Designing a nanobody against a Trm112 family protein

An aspartate sits in a loop just ahead of a helix on a Trm112 family protein from Pirellulaceae. It is part of an acidic surface that is the target here, and the binder is a nanobody. All structures and binding effects described below come from computation, and none has been measured in a laboratory.

Target sequence: MIDEKLLKWVRCPITGQNLHPADDSLLTALNEKISAGDLRDRSDQLVGESLQGGLVSENAEYLYPVRGGIPSLVADAAIELGD

Starting nanobody: EVQLVESGGGVVQPGGSLRLSCVASRISFPINPMAWYRQTPGNQRDWLATISSRGRESYADSVKGRFTVSRDNAKNTVYLQMNSLRPEDTALYYCRDFPNGYWGQGTLVTVSS

Residues are numbered sequentially along each chain, without an antibody numbering scheme. The aspartate is the target's Asp23, which faces the nanobody's CDR2 loop, as does His20. The helix presents Ser25, Leu26, Ala29 and Lys33 toward CDR1 and CDR3. A target loop from Glu58 to Glu61 meets the framework, CDR2 and CDR3, and the target's Leu81 and Gly82 lie against CDR3.

Each candidate carries one or two nanobody swaps and is compared with the baseline, the best design up to that point.

What happens when S58R in CDR2 is paired with F98M in CDR3? The candidate is predicted to bind far worse, and the baseline stands. The binder's Ser58 rests against the target's Glu58, while Phe98 lies across the target's Ala60, Glu61, Leu81 and Gly82. With both replaced, no reliable binding pose emerges, so neither swap can be blamed individually.

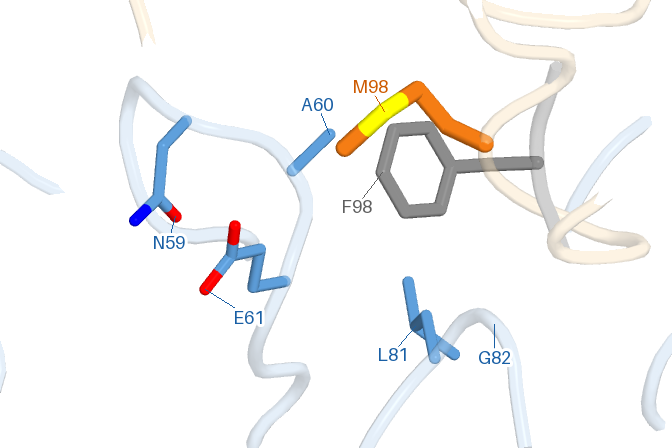
F98M is laid onto the earlier design's pose near Asn59, Ala60, Glu61, Leu81 and Gly82, with the old side chain gray, the new one orange and target residues blue. Each close-up shows one of several predicted models, with close polar atoms joined by dashes; the text counts only contacts that most of the models share.

How does I31V in CDR1 fare? Predicted binding is about the same, so Ile31 stays. Its backbone hydrogen bonds to the target's Ser25, whereas valine keeps no consistent contact. That bond seems to contribute little.

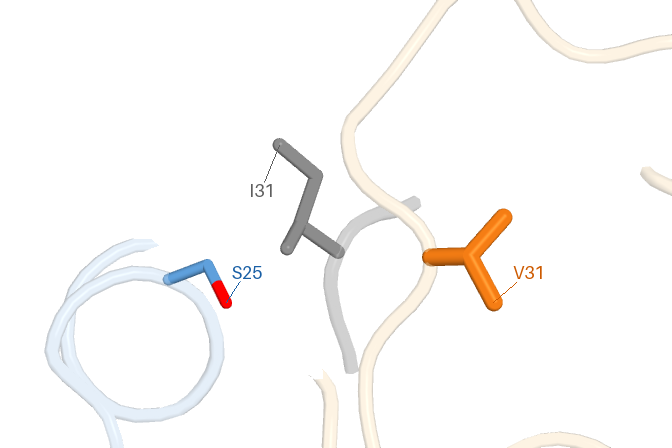
I31V is shown with the target's Ser25.

What does R54S do in CDR2? It is expected to enhance affinity, and it becomes the baseline. Arg54 lies against the target's Asp23, bonds to it through the backbone and forms a salt bridge with Asp24. Serine gives up the bridge but keeps the backbone bond and adds a side-chain hydrogen bond to Asp23. A short hydroxyl group holding the nearby carboxylate may be worth more than a flexible arginine reaching for the next one.

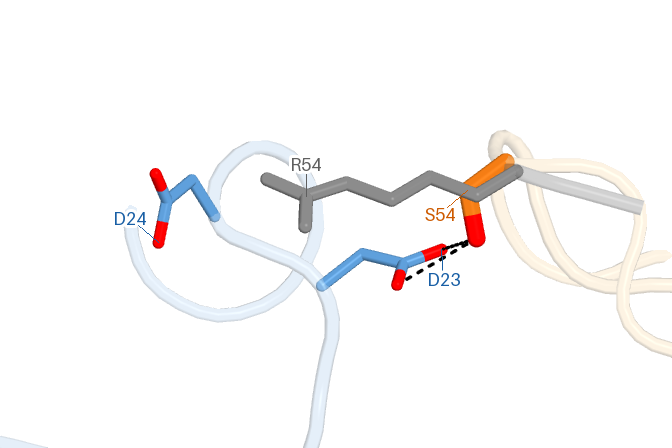
R54S is shown with the target's Asp23 and Asp24.

What follows from swapping two prolines, P33V in CDR1 and P99V in CDR3? The modelled interface improves, and both swaps are carried forward. The binder's Val33 touches the target's Leu26, as proline did. Pro99 lay along Leu26, Ala29 and Leu30, with a backbone bond to Gly82; Val99 keeps the Ala29 contact and bonds through its backbone to Lys33.

Nearby, the binder's Asn32 gains contact with Leu26 and a bond to the Ser25 backbone. Phe98 picks up a backbone bond to Gly82, while Arg96 loses its bond there. Removing the proline rings may let the loops settle differently, but the credit belongs to the pair.

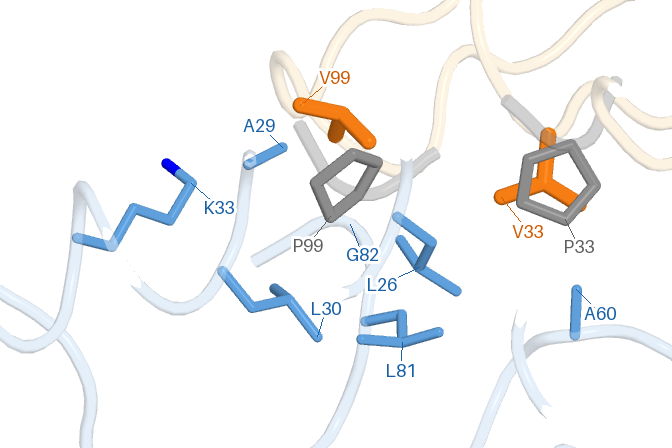
P99V and P33V are shown with target residues including Leu26, Ala29, Lys33 and Gly82.

What is the effect of S52T in CDR2? Expected affinity hardly moves, and Ser52 is retained. Serine and threonine both hydrogen bond to the target's Asp23, although the binder's Asn32 loses its contact with Leu26. The shared hydroxyl probably explains the similar result.

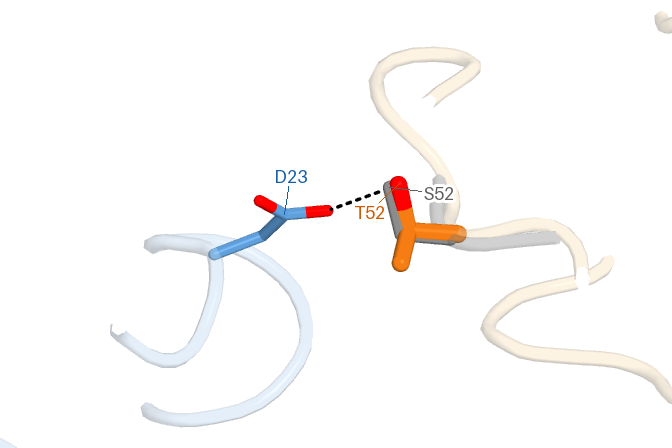
S52T is shown with the target's Asp23.

How does the interface respond to S58Y? The modelled interface is about as good as before, so the baseline holds. Tyrosine keeps serine's contact with the target's Glu58 and also reaches His20, but the binder's Arg56 stops resting on His20. One contact appears simply to replace another.

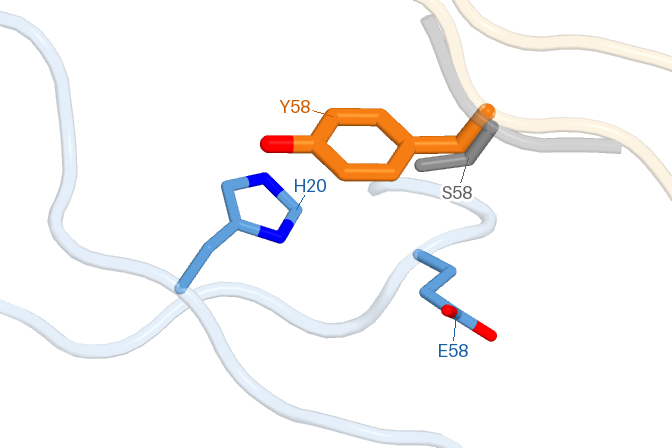
S58Y is shown with the target's His20 and Glu58.

And what of S58T at the same position? Predicted binding is again essentially level, and serine stays. Threonine still lies against the target's Glu58 and adds a hydrogen bond to its backbone. An extra bond in a model does not necessarily bring a predicted gain.

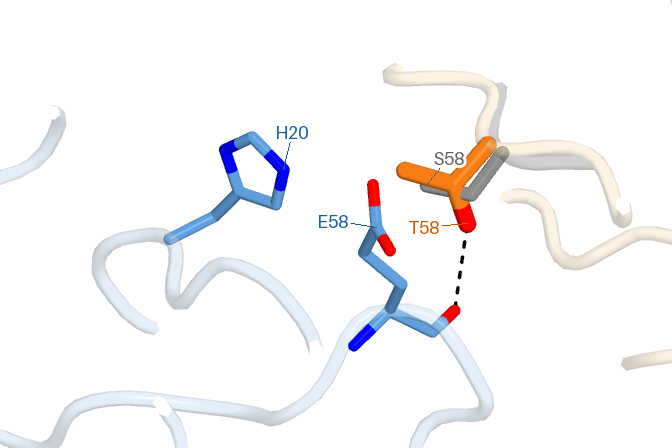
S58T is shown with the target's His20 and Glu58.

What does R96I do in CDR3? It is expected to reduce affinity sharply and is dropped. In the baseline, Arg96 forms a salt bridge with the target's Glu61; with isoleucine, the nanobody has no dependable pose. A short hydrocarbon side chain offers neither charge nor hydrogen bonds, which likely suits this acidic spot poorly.

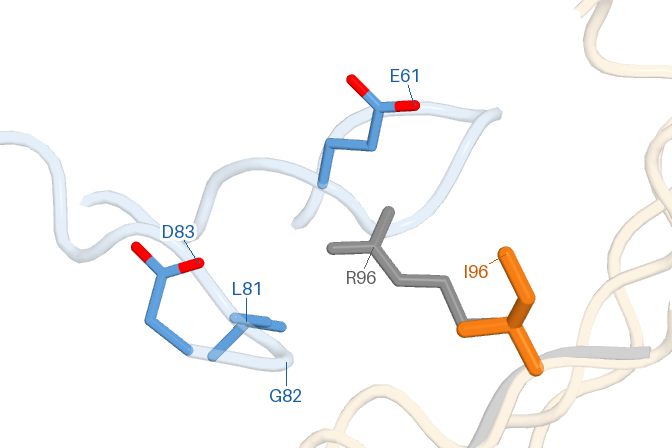
R96I is laid onto the earlier design's pose near the target's Glu61, Leu81, Gly82 and Asp83.

How does R56Y in CDR2 compare? The candidate is predicted to bind about as well as the baseline and is not adopted. Tyrosine lies against the target's His20, as arginine does, while hydrogen bonds from the binder's Asn32 to Ser25 and Ser53 to Asp23 disappear. The His20 contact does not seem to need a positive charge.

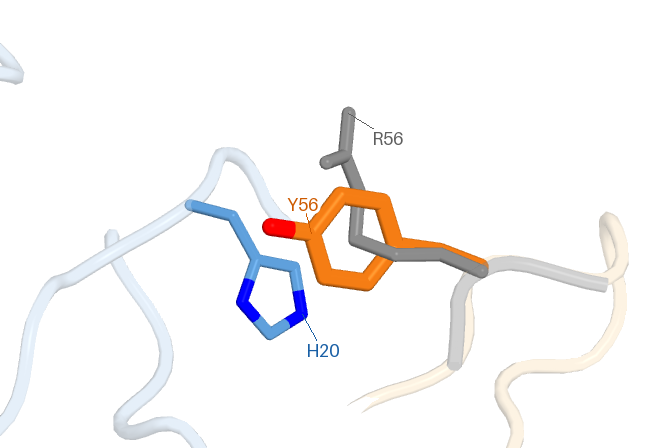
R56Y is shown with the target's His20.

What comes of F98W in CDR3? The modelled interface deteriorates greatly, so Phe98 remains. Tryptophan keeps phenylalanine's contacts with the target's Ala60, Glu61 and Leu81 and the backbone bond to Gly82, and it adds a bond to the Asn59 backbone. However, it no longer lies against Gly82, and the binder's Arg96 loses its salt bridge with Glu61. The larger ring may crowd its neighbours, though the contacts alone do not account for so large a drop.

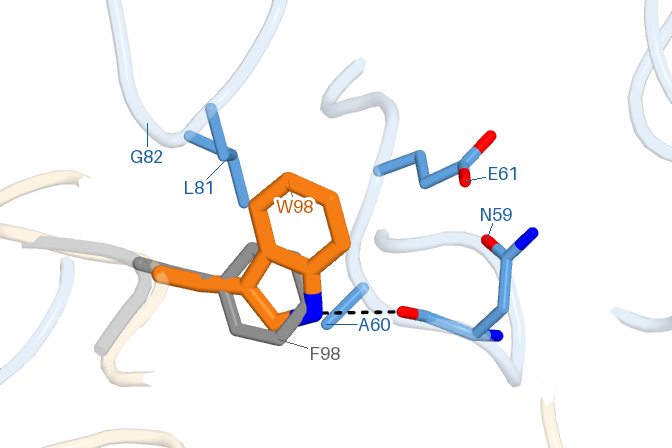
F98W is shown with the target's Asn59, Ala60, Glu61, Leu81 and Gly82.

What happens with S52K, opposite the target's Asp23? This candidate is predicted to bind much worse and is set aside. Ser52 hydrogen bonds to Asp23, but the lysine version cannot be placed on the target with confidence. Since threonine is tolerated, the position probably needs a short side chain, and a complementary charge cannot make up for excess length.

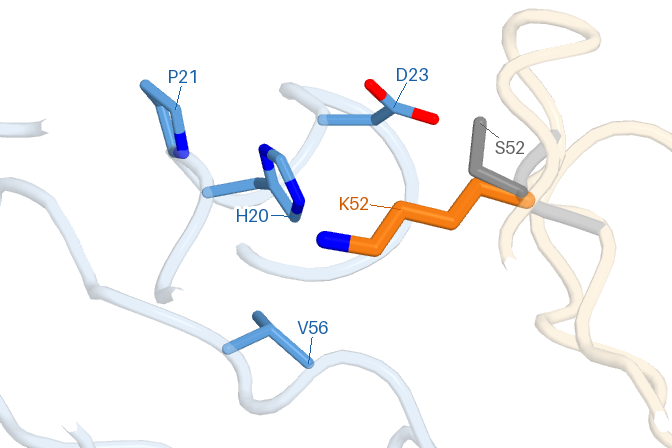
S52K is laid onto the earlier design's pose near the target's His20, Pro21, Asp23 and Val56.

How does V99E in CDR3 turn out? A large loss of affinity is expected, and valine stays. Val99 touches the target's Ala29 and bonds through its backbone to Lys33, whereas glutamate leaves no convincing pose. Although Lys33 is close, a carboxylate is probably a poor match for the nonpolar helix face that both proline and valine occupy.

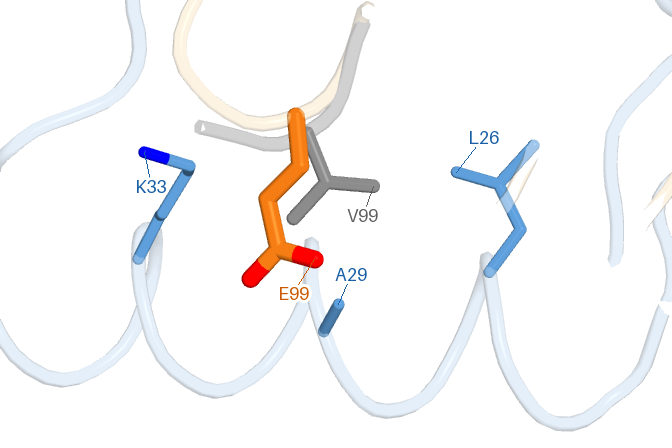
V99E is laid onto the earlier design's pose near the target's Leu26, Ala29 and Lys33.

What does R56L change? Predicted binding is practically unaffected, and the baseline keeps arginine. Leucine rests on the target's His20 just as arginine and tyrosine do, suggesting that a range of sizeable side chains can supply this contact.

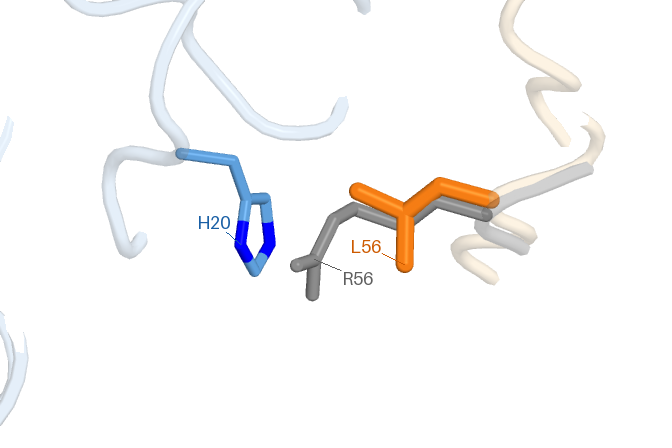
R56L is shown with the target's His20.

What is the result of F98Q in CDR3? The candidate is predicted to bind better and takes over as the baseline. Glutamine gives up phenylalanine's packing against the target's Glu61, Leu81 and Gly82, but keeps the Ala60 contact and the backbone bond to Gly82. It also hydrogen bonds to the backbones of Asn59 and Ala60.

The binder's Val99 gains a backbone bond to Gly82, and Asn100 bonds to Lys33. In exchange, Asn32 loses its Leu26 contact and a bond to Ser25, and Ser53 loses a bond to Asp23. Tryptophan also reached the Asn59 backbone, so the advantage probably lies in offering hydrogen bonds from a slim, flexible side chain.

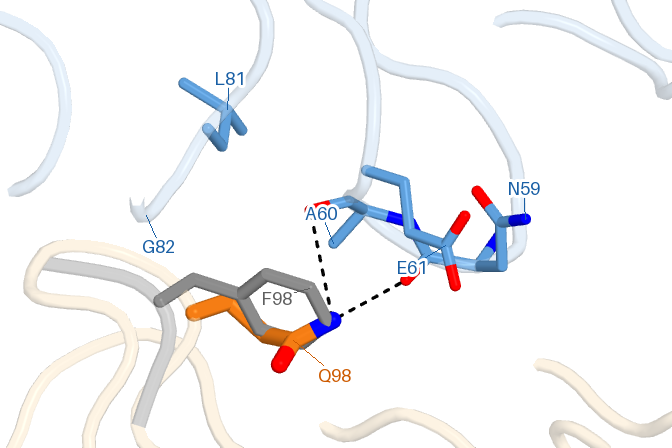
F98Q is shown with the target's Asn59, Ala60, Glu61, Leu81 and Gly82.

How does S54T in CDR2 compare with this baseline? The modelled interface neither improves nor deteriorates appreciably, and serine is kept. Threonine leans against the target's Asp23 without serine's hydrogen bonds, while the binder's Ser53 trades a backbone bond to Asp23 for a side-chain one. The loop seems able to hold this aspartate in more than one way, so the earlier gain may owe as much to a small side chain as to a particular bond.

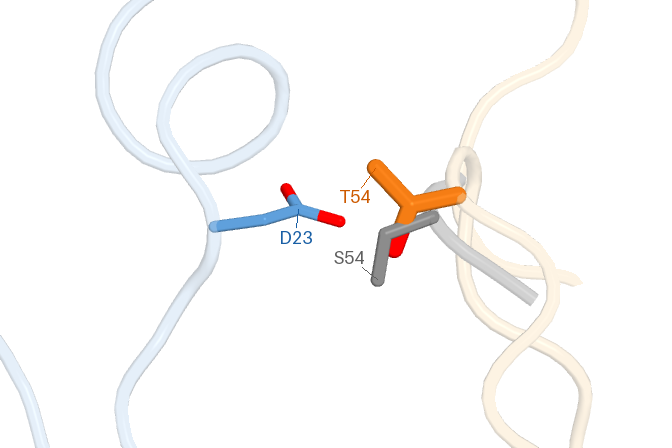
S54T is shown with the target's Asp23.

What happens when S54G in CDR2 is combined with G101F in CDR3? The pair is expected to reduce affinity greatly, and neither is kept. Gly54 retains the backbone bond to the target's Asp23 but lacks serine's side-chain bond. Gly101 only grazed the target's Gly82, whereas Phe101 presses against Leu81 and Gly82, and the binder's Val99 loses its backbone bond to Gly82. The ring may displace CDR3, or glycine may loosen CDR2; this candidate cannot separate the two.

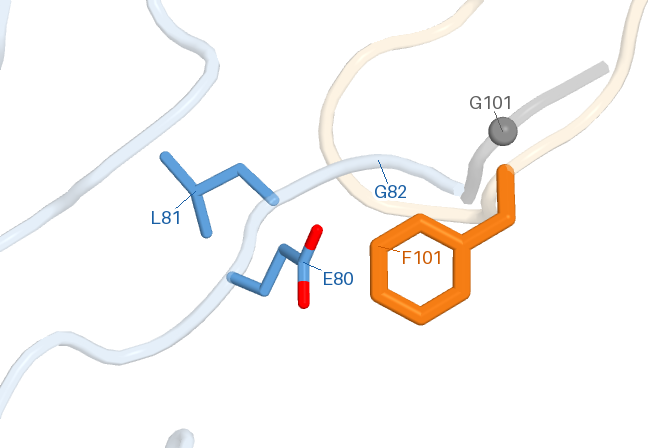
G101F is shown with the target's Glu80, Leu81 and Gly82.

What does R56K do in CDR2? Expected affinity is little changed, so Arg56 remains. In this baseline, arginine both touches and hydrogen bonds to the target's His20, while lysine only touches it. Bonds to Asp23 from the binder's Ser52 and the backbones of Ser53 and Ser54 also vanish, and the contacts do not explain why this costs so little.

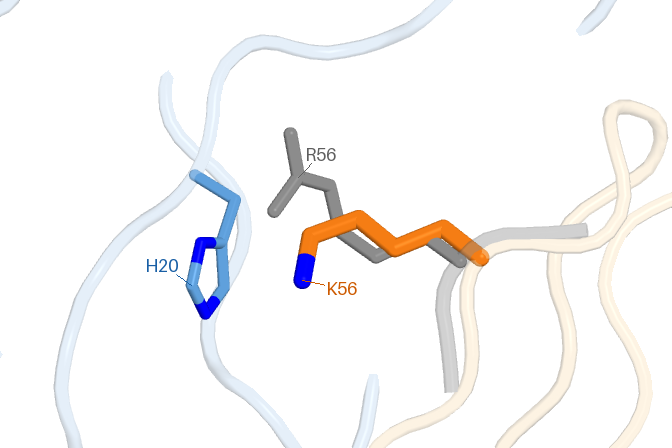
R56K is shown with the target's His20.

The best design overall carries P33V, R54S, F98Q and P99V. It is predicted to bind far better than the starting nanobody, and its interface is modelled with confidence.

Final nanobody: EVQLVESGGGVVQPGGSLRLSCVASRISFPINVMAWYRQTPGNQRDWLATISSSGRESYADSVKGRFTVSRDNAKNTVYLQMNSLRPEDTALYYCRDQVNGYWGQGTLVTVSS

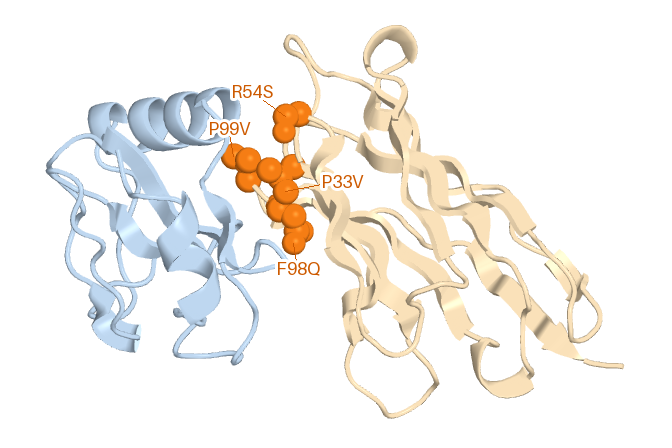
The final complex shows the target in pale blue and the binder in pale orange, with side chains that differ from the start as orange spheres.

At the target's Asp23, the predictions favor short polar side chains in CDR2: serine or threonine at binder positions 52 and 54, alongside Ser53. Against the target's Asn59 and Ala60, they favor glutamine at position 98, with the CDR3 backbone bonding to Gly82 and Asn100 reaching Lys33. They also favor keeping Arg96, which in the final model bonds to the Leu81 backbone rather than Glu61, so its value may go beyond one salt bridge. Valines at binder positions 33 and 99 are favored as a pair.

The binder's Tyr37, Trp47 and Thr50 hold the target's Glu58 to Glu61 loop, and Asn32 bonds to Ser25, though none of these is tested by a swap. Binder position 56 accepts arginine, lysine, leucine or tyrosine, and position 58 accepts serine, threonine or tyrosine, with little predicted difference.

The predictions argue against lysine at 52, isoleucine at 96, tryptophan at 98 and glutamate at 99, and against the pairs S58R with F98M and S54G with G101F. Acidic as this surface is, they favor well-fitting, neutral hydrogen-bonding side chains over added positive charge or bulk.